Biochemist: What are the two sequences?

Structural biologist: The target is dihydrofolate reductase from Treponema sp.: MNISILVAYDKNRVIGSDGKIPWSLTSERTRFKQVCHNKHIIMGRKSFEEIGRALPYCTIVIVSKTMKNAPEGCVLADSIEKAIEYCVKAEENTAGTNTTNNTSADKEILIAGGEEIYRQTLPYAKTIYATEIDASFPGDRHFPKLTGKWTKSVEANCEENNIKYTYVTYRRK

The starting design is a 65-residue minibinder: GLSPEERFMKEAIAEAKELIEKVKTATPEEKKEYRKKLNRLRWIFIMYIDEVGEKAALEAIERLN

In silico complex, binder last:
Amino acid sequence: MNISILVAYDKNRVIGSDGKIPWSLTSERTRFKQVCHNKHIIMGRKSFEEIGRALPYCTIVIVSKTMKNAPEGCVLADSIEKAIEYCVKAEENTAGTNTTNNTSADKEILIAGGEEIYRQTLPYAKTIYATEIDASFPGDRHFPKLTGKWTKSVEANCEENNIKYTYVTYRRK
Amino acid sequence: GLSPEERFMKEAIAEAKELIEKVKTATPEEKKEYRKKLNRLRWIFIMYIDEVGEKAALEAIERLN
Repeated sequence: MNISILVAYDKNRVIGSDGKIPWSLTSERTRFKQVCHNKHIIMGRKSFEEIGRALPYCTIVIVSKTMKNAPEGCVLADSIEKAIEYCVKAEENTAGTNTTNNTSADKEILIAGGEEIYRQTLPYAKTIYATEIDASFPGDRHFPKLTGKWTKSVEANCEENNIKYTYVTYRRK
Repeated sequence: GLSPEERFMKEAIAEAKELIEKVKTATPEEKKEYRKKLNRLRWIFIMYIDEVGEKAALEAIERLN
């Protein structure tokens, strides 16, 4: 079981400002769908509010101590530890069924923000799927600086609306 | 029948069409809530770009913004 982070940040590691994402990149949304397909996705309540509902291709686990009821089709956990525990148990339960898609690459839990969720999960993460945006935006939420040793792989160089960005994968050594 | 993804998209498109009409006569408070829902649907349609029907709904939402 691997914990992987999915994140986009600018040159100053900004991920958000006043609960909004400061850039608008359409390819980022299609990439989100591709990366999250058939995965468990852990996110904070404010990050979930950007989507607002369950998605048919993944399982969303919302971390919140104040939300009283899980939205239809979603899972609610009151801590990151309990969210991870849920995802591990869910994968163990499906391991007893005969599935044709059993590669180790399909056995990862994705972390999709916000700042506090990234901060708590980064020590456990093996892989980071990052979109590094070559611009600077004002913002009050940041992706933490990496600690430890990581290899960096550039997957693609892109441009949309005069904003250059790079898809990179970091893997912990 | 419809696959879960086809049902999801059909329902999302129908909701967007309904909200676009409701915005036309909404109070400022109602408009704020409807625009929030439309923005969420906008991101869903971008996720499914190139699927049948969602481009028209996306364009309609963009015209409201």

Biochemist: And the site?

Structural biologist: On the target, it takes in Thr26, Arg29, Thr30, Phe32, Lys33, Glu49, Glu50 and Ile51 in helices, plus Ser24 and the stretch from Gly52 to Tyr57 in loops. Every structure and outcome here comes from a model's prediction, and none from an experiment.

Biochemist: What does W43I do, in the binder's second helix?

Structural biologist: It is predicted to improve binding. The starting design has no reliable placement on the target, whereas now Ile43 rests against the target's Arg29 and Glu50. A compact, branched side chain may fit beside their aliphatic stems better than a broad indole. This becomes the working design.

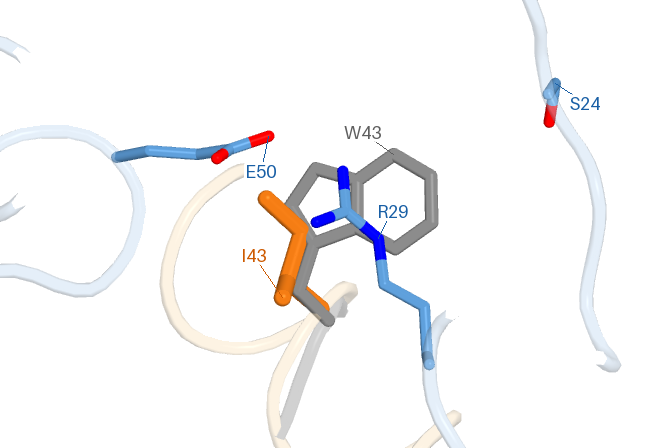
W43I near target Ser24, Arg29 and Glu50, with the old side chain gray, the new one orange and target residues blue. Dashes in these pictures mark polar contacts in a single prediction; the text counts only contacts that most of the models share.

Biochemist: And R40H, about a turn earlier?

Structural biologist: Predicted affinity decreases, so Arg40 stays. Like the arginine, histidine hydrogen-bonds to the backbone of target Glu49 and lies against Ile51 and Gly52. However, binder Ile44 loses touch with target Ile51, so the stiffer ring may disturb the neighboring packing.

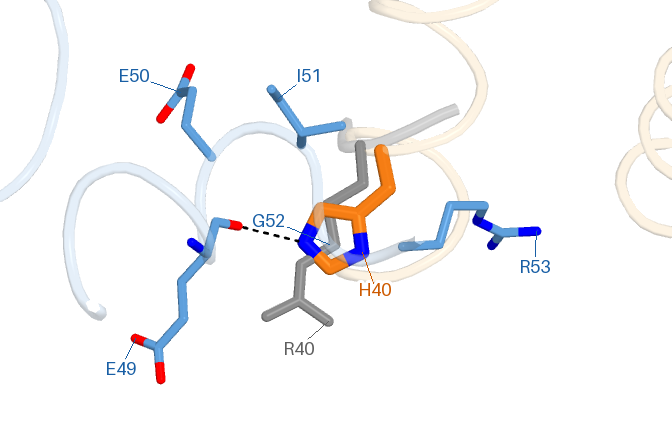
R40H beside target Glu49, Ile51 and Gly52.

Biochemist: What about R40Q?

Structural biologist: That comes out ahead in the prediction and joins the working design. Gln40 keeps the hydrogen bond to the target's Glu49 backbone and the contact with Ile51, though not the one with Gly52. A backbone carbonyl needs no charged partner, and a flexible, neutral amide may suit a spot so close to target Arg53.

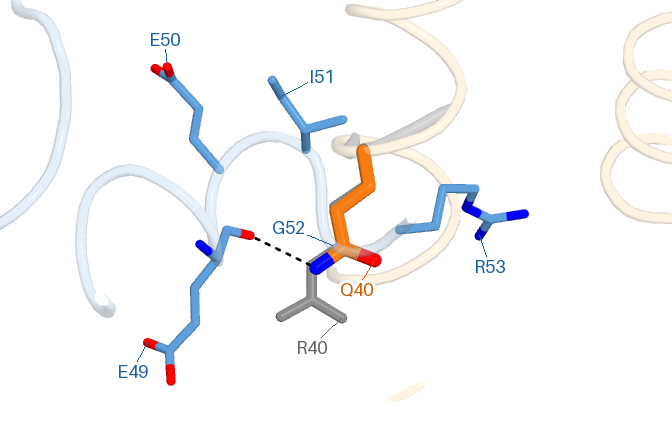
R40Q with target Glu49, Ile51, Gly52 and Arg53.

Biochemist: How does Y48L fare, at the end of that helix?

Structural biologist: It is expected to reduce affinity sharply, and Tyr48 is kept. Leucine touches the same target residues, Lys33 and Tyr57, but binder Met47 comes away from target Ile51 and Leu55, and binder Ile44 from Leu55. The aromatic ring may help seat the whole helix.

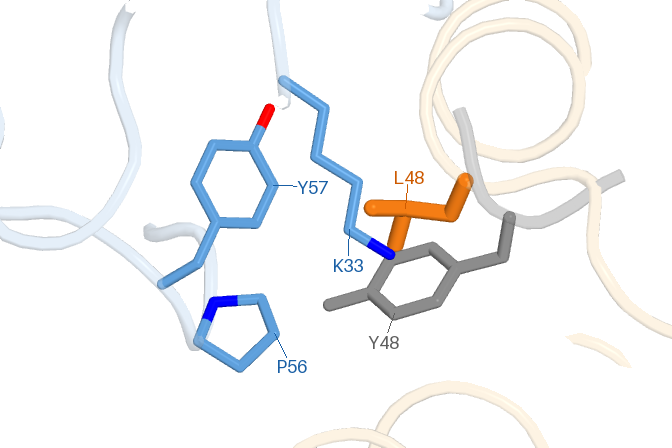
Y48L next to target Lys33, Pro56 and Tyr57.

Biochemist: What happens with I44M, in the same helix?

Structural biologist: Predicted affinity falls steeply, so the edit is dropped. Ile44 nestles among the target's Ile51, Arg53 and Leu55, while the methionine variant has no dependable pose. Both residues are hydrophobic, which suggests that the short, branched shape matters here.

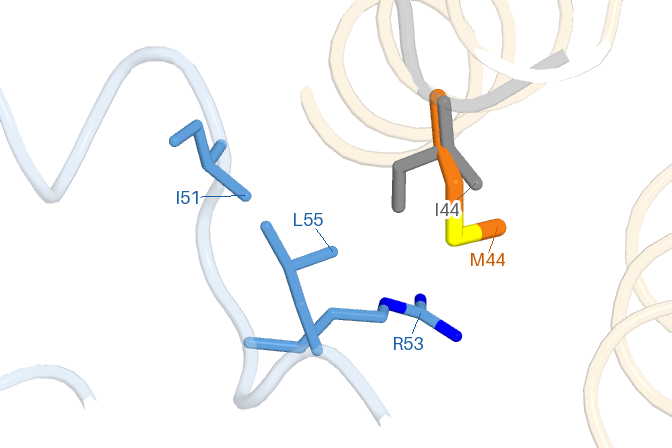
I44M among target Ile51, Arg53 and Leu55.

Biochemist: And N39T in the second helix, together with I49G in the loop after it?

Structural biologist: The pair is predicted to be beneficial, and both edits enter the working design. Neither asparagine nor threonine at binder position 39 holds a steady target contact, and Gly49 gives up the isoleucine's faint touch on target Thr30. Binder Leu41 also eases off target Arg53, and binder Ile44 leaves Ile51 and Leu55. These contacts don't explain the gain, and neither edit can be credited alone.

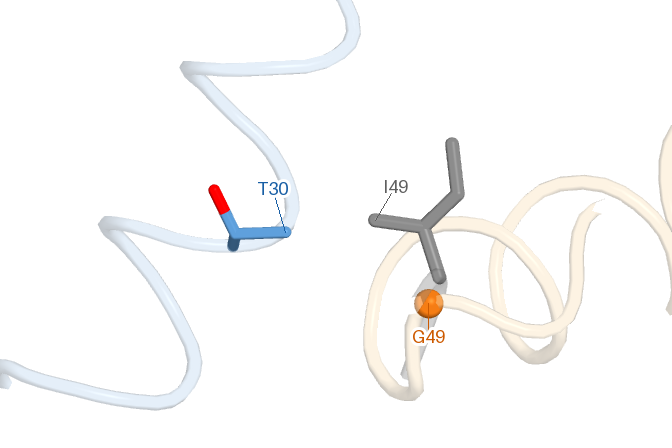
I49G near target Thr30.

Biochemist: In the first helix, what about P4A with E5R?

Structural biologist: Together they are predicted to be strongly deleterious, and neither is kept. Binder Pro4 only grazes target Pro56, while Glu5 lies against it; after the edits, the binder cannot be placed with confidence. An arginine might be repelled by the target's nearby Lys33, but the two effects can't be separated.

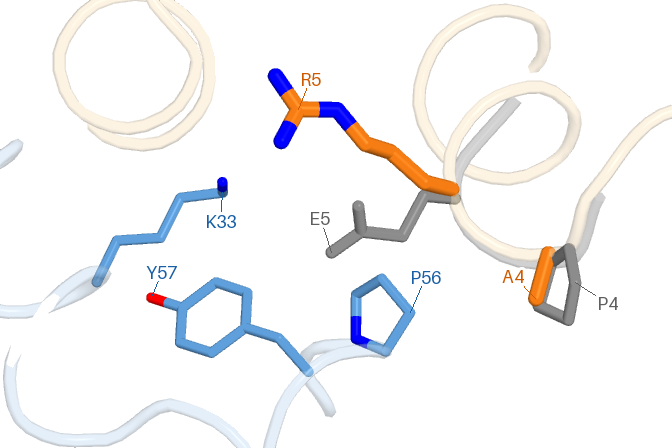
E5R and P4A laid onto the earlier design's pose, with target Lys33, Pro56 and Tyr57.

Biochemist: What does Y48E do?

Structural biologist: It comes out far behind in the prediction, leaving the working design unchanged. Glu48 still touches target Lys33 and forms a salt bridge with it, as binder Glu5 now does too. But the tyrosine's contact with target Tyr57 disappears, and binder Met47 again loses target Ile51. Exposed charge pairs apparently cannot replace the ring's packing.

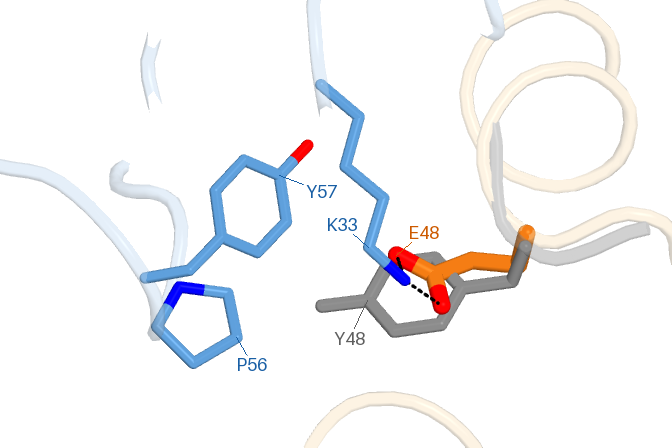
Y48E alongside target Lys33, Pro56 and Tyr57.

Biochemist: How about F8Q, in the first helix?

Structural biologist: It is predicted to impair binding severely, so Phe8 remains. The phenylalanine covers the target's Arg53, Leu55 and Pro56. Glutamine retains only Pro56 and adds a hydrogen bond to the backbone of Ala54. The binder shifts, separating its Met47 from target Ile51 and its Tyr48 from target Tyr57. This patch seems to need a broad nonpolar face more than a hydrogen bond.

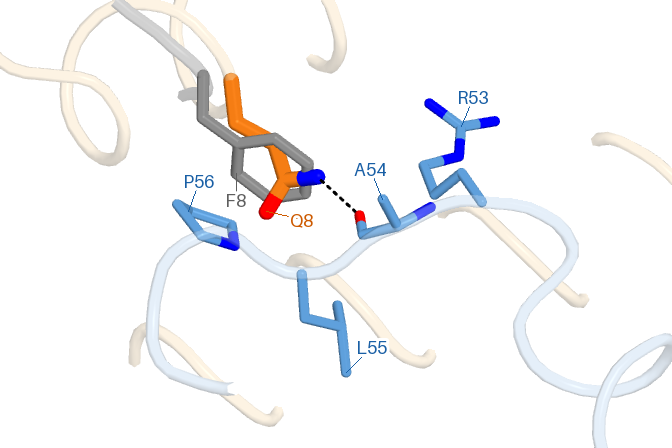
F8Q at target Arg53, Ala54, Leu55 and Pro56.

Biochemist: And F8L combined with Q40L?

Structural biologist: Predicted affinity drops a long way, and both edits are discarded. The binder takes a different pose, with Leu8 against target Tyr124 and Arg172, and Leu40 against Tyr124. Phe8's ring and Gln40's hydrogen bond to target Glu49 are both gone, and either loss could undermine the earlier placement.

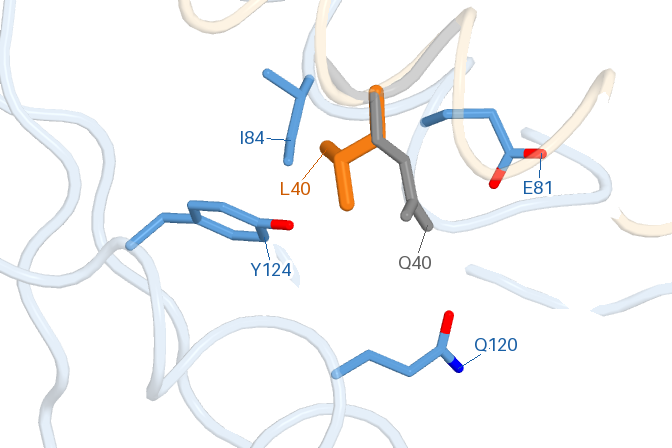
Q40L with the old binder laid onto the new pose, near target Glu81, Ile84, Gln120 and Tyr124.

Biochemist: What does E5P do by itself?

Structural biologist: It is expected to reduce affinity, so Glu5 stays. The glutamate lies against target Pro56, which proline only brushes. The likely cost is reach, since proline's side chain curls back onto its own backbone.

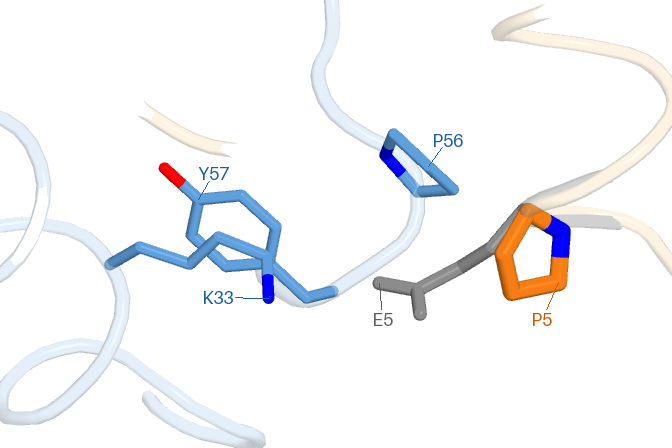
E5P near target Lys33, Pro56 and Tyr57.

Biochemist: And F8T?

Structural biologist: That is predicted to be highly deleterious and is not taken up. No trustworthy pose emerges. Small and partly polar, threonine probably cannot span the target's Arg53, Leu55 and Pro56 as phenylalanine does. Every replacement of Phe8 so far removes the ring and fares badly.

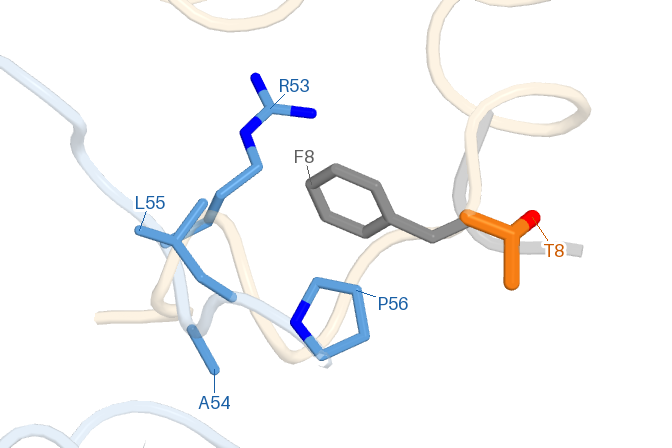
F8T laid onto the earlier design's pose, beside target Arg53, Ala54, Leu55 and Pro56.

Biochemist: Back in the second helix, what about I43Y?

Structural biologist: It comes out behind in the prediction, so the working design keeps Ile43. Tyrosine retains target Arg29 and Glu50 and also reaches Ile51. Binder Glu5 gains a salt bridge to target Lys33, while binder Gln40 and Met47 pick up target Gly52 and Tyr57, respectively. The added contacts don't account for the decline, although the starting tryptophan also suggests that large rings fit poorly here.

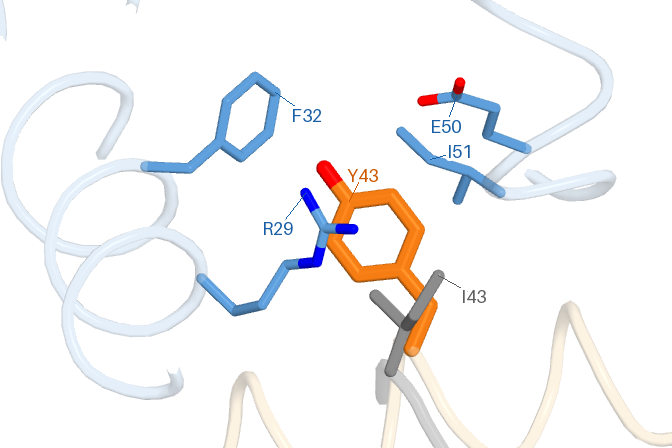
I43Y among target Arg29, Phe32, Glu50 and Ile51.

Biochemist: And I43Y paired with M47F, one turn along?

Structural biologist: This design is predicted to impair binding greatly, and it is set aside. Tyr43 now meets target Ile21, Glu50 and Ile51 but leaves Arg29; the extra contacts of binder Glu5 and Gln40 reappear. Met47 fits among the target's Arg29, Phe32, Ile51 and Leu55, whereas Phe47 reaches only Arg29 and Phe32. Since I43Y alone costs less, M47F seems to add a penalty, at least beside tyrosine. A rigid ring may not follow this hydrophobic surface as methionine can.

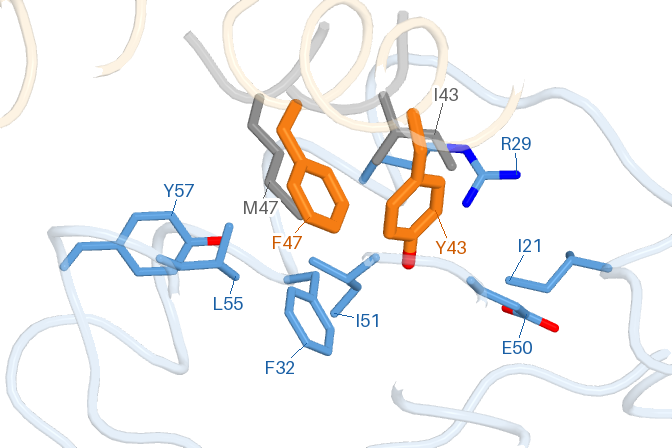
M47F and I43Y with target Ile21, Arg29, Phe32, Glu50, Ile51 and Leu55.

Biochemist: What about E15K in the first helix, with I43R?

Structural biologist: Predicted affinity decreases dramatically, and neither edit survives. The binder's position becomes uncertain. Its Glu15 forms a salt bridge with target Arg53, so lysine there would face a like charge, as would Arg43 beside target Arg29. Either repulsion could contribute.

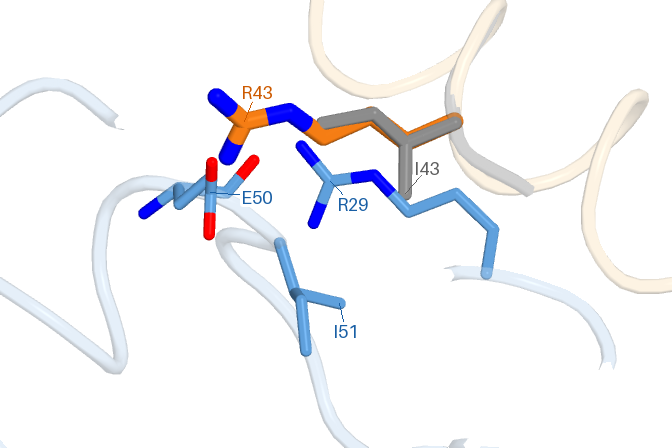
I43R laid onto the earlier design's pose, near target Arg29, Glu50 and Ile51.

Biochemist: How do L41A and I46K fare together, both in the second helix?

Structural biologist: They come out far behind in the prediction, and the working design stands. Binder Leu41 has only a glancing contact with target Arg53, while Ile46 rests on target Thr26 and Arg29. The variant has no settled pose. Lysine may be unwelcome beside Arg29, or alanine may weaken the binder's own packing; this design can't distinguish the two.

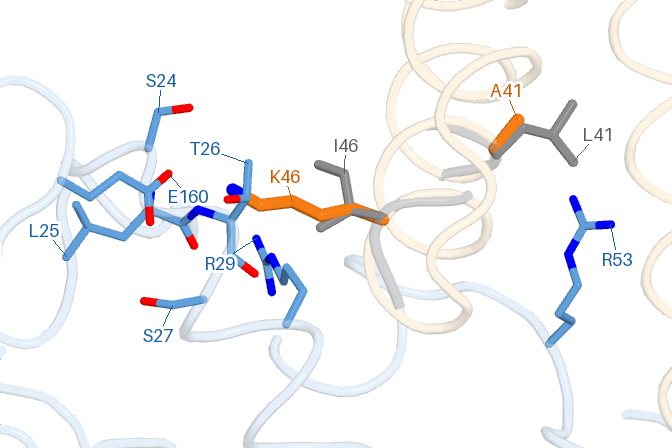
I46K and L41A laid onto the earlier design's pose, with target Thr26, Arg29 and Arg53.

Biochemist: What does E15F do?

Structural biologist: It is expected to reduce affinity drastically, so Glu15 is retained. Phenylalanine cannot make the glutamate's salt bridge to target Arg53, and no convincing placement remains. With this edit standing alone, the case for an acidic residue here is stronger.

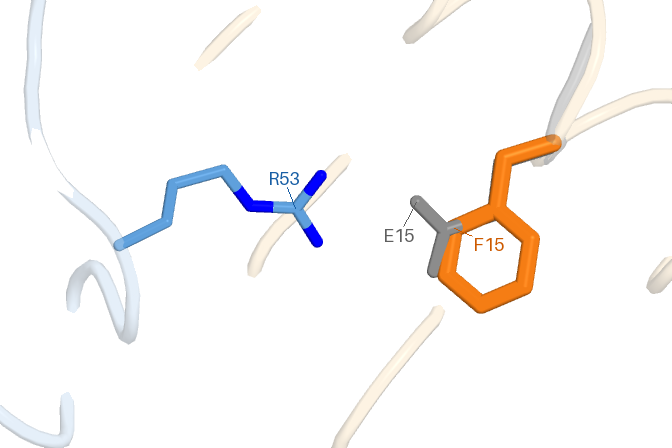
E15F laid onto the earlier design's pose, next to target Arg53.

Biochemist: And I46W?

Structural biologist: It is predicted to be deleterious, and Ile46 stays. Tryptophan hydrogen-bonds to target Ser24, lies against Glu28 and Arg29, and makes a backbone hydrogen bond with Arg29; binder Gln40 also gains target Gly52. But the contact with target Thr26 goes, binder Ile43 and Met47 both lose Arg29, and Met47 loses Ile51. The bulky ring seems to make its contacts at its neighbors' expense.

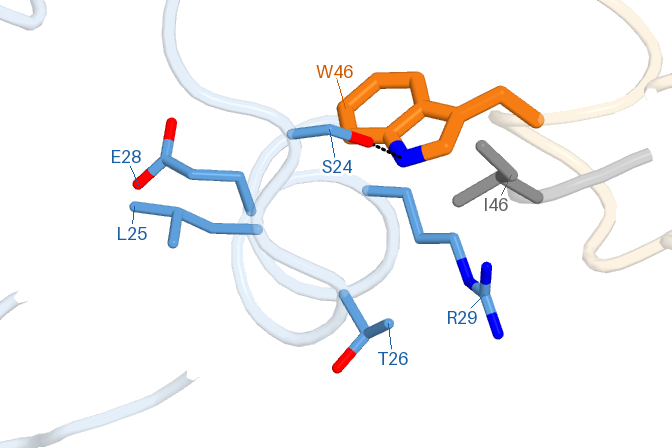
I46W with target Ser24, Thr26, Glu28 and Arg29.

Biochemist: Which design is best overall?

Structural biologist: The one carrying W43I, R40Q, N39T and I49G. It comes out far ahead of the start in the prediction, with a confidently modelled interface.

Its sequence is: GLSPEERFMKEAIAEAKELIEKVKTATPEEKKEYRKKLTQLRIIFIMYGDEVGEKAALEAIERLN

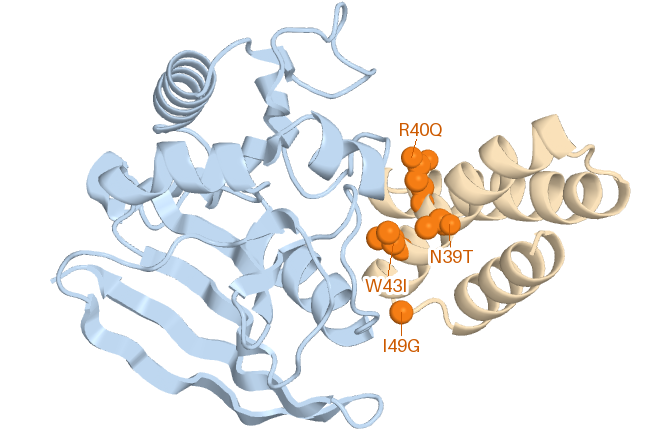
The whole final complex, with the target pale blue, the binder pale orange and side chains that differ from the start as orange spheres.

Biochemist: So what does this target want from a binder?

Structural biologist: The predictions favor closely fitted nonpolar packing with well-placed polar anchors. On the binder's first helix, that means an aromatic Phe8 over the target's Arg53, Leu55 and Pro56, an acidic Glu15 paired with Arg53, and a side chain like Glu5 that reaches Pro56.

On the second helix, they favor a neutral hydrogen-bond donor, Gln40, at the target's Glu49 backbone. Compact, branched isoleucines suit binder positions 43, 44 and 46, against the target's Arg29 and Glu50, Arg53, and Thr26 and Arg29, respectively. A flexible Met47 fits among target Arg29, Phe32, Ile51 and Leu55, and an aromatic Tyr48 lies against target Lys33 and Tyr57.

The predictions argue against removing the rings at binder positions 8 and 48, losing the acid at 15, putting methionine at 44, or adding bulky rings at 43, 46 and probably 47. New positive charges near the target's basic residues also look unfavorable, though that evidence comes only from paired edits. An extra hydrogen bond or salt bridge is a poor trade in these models when it costs the surrounding packing.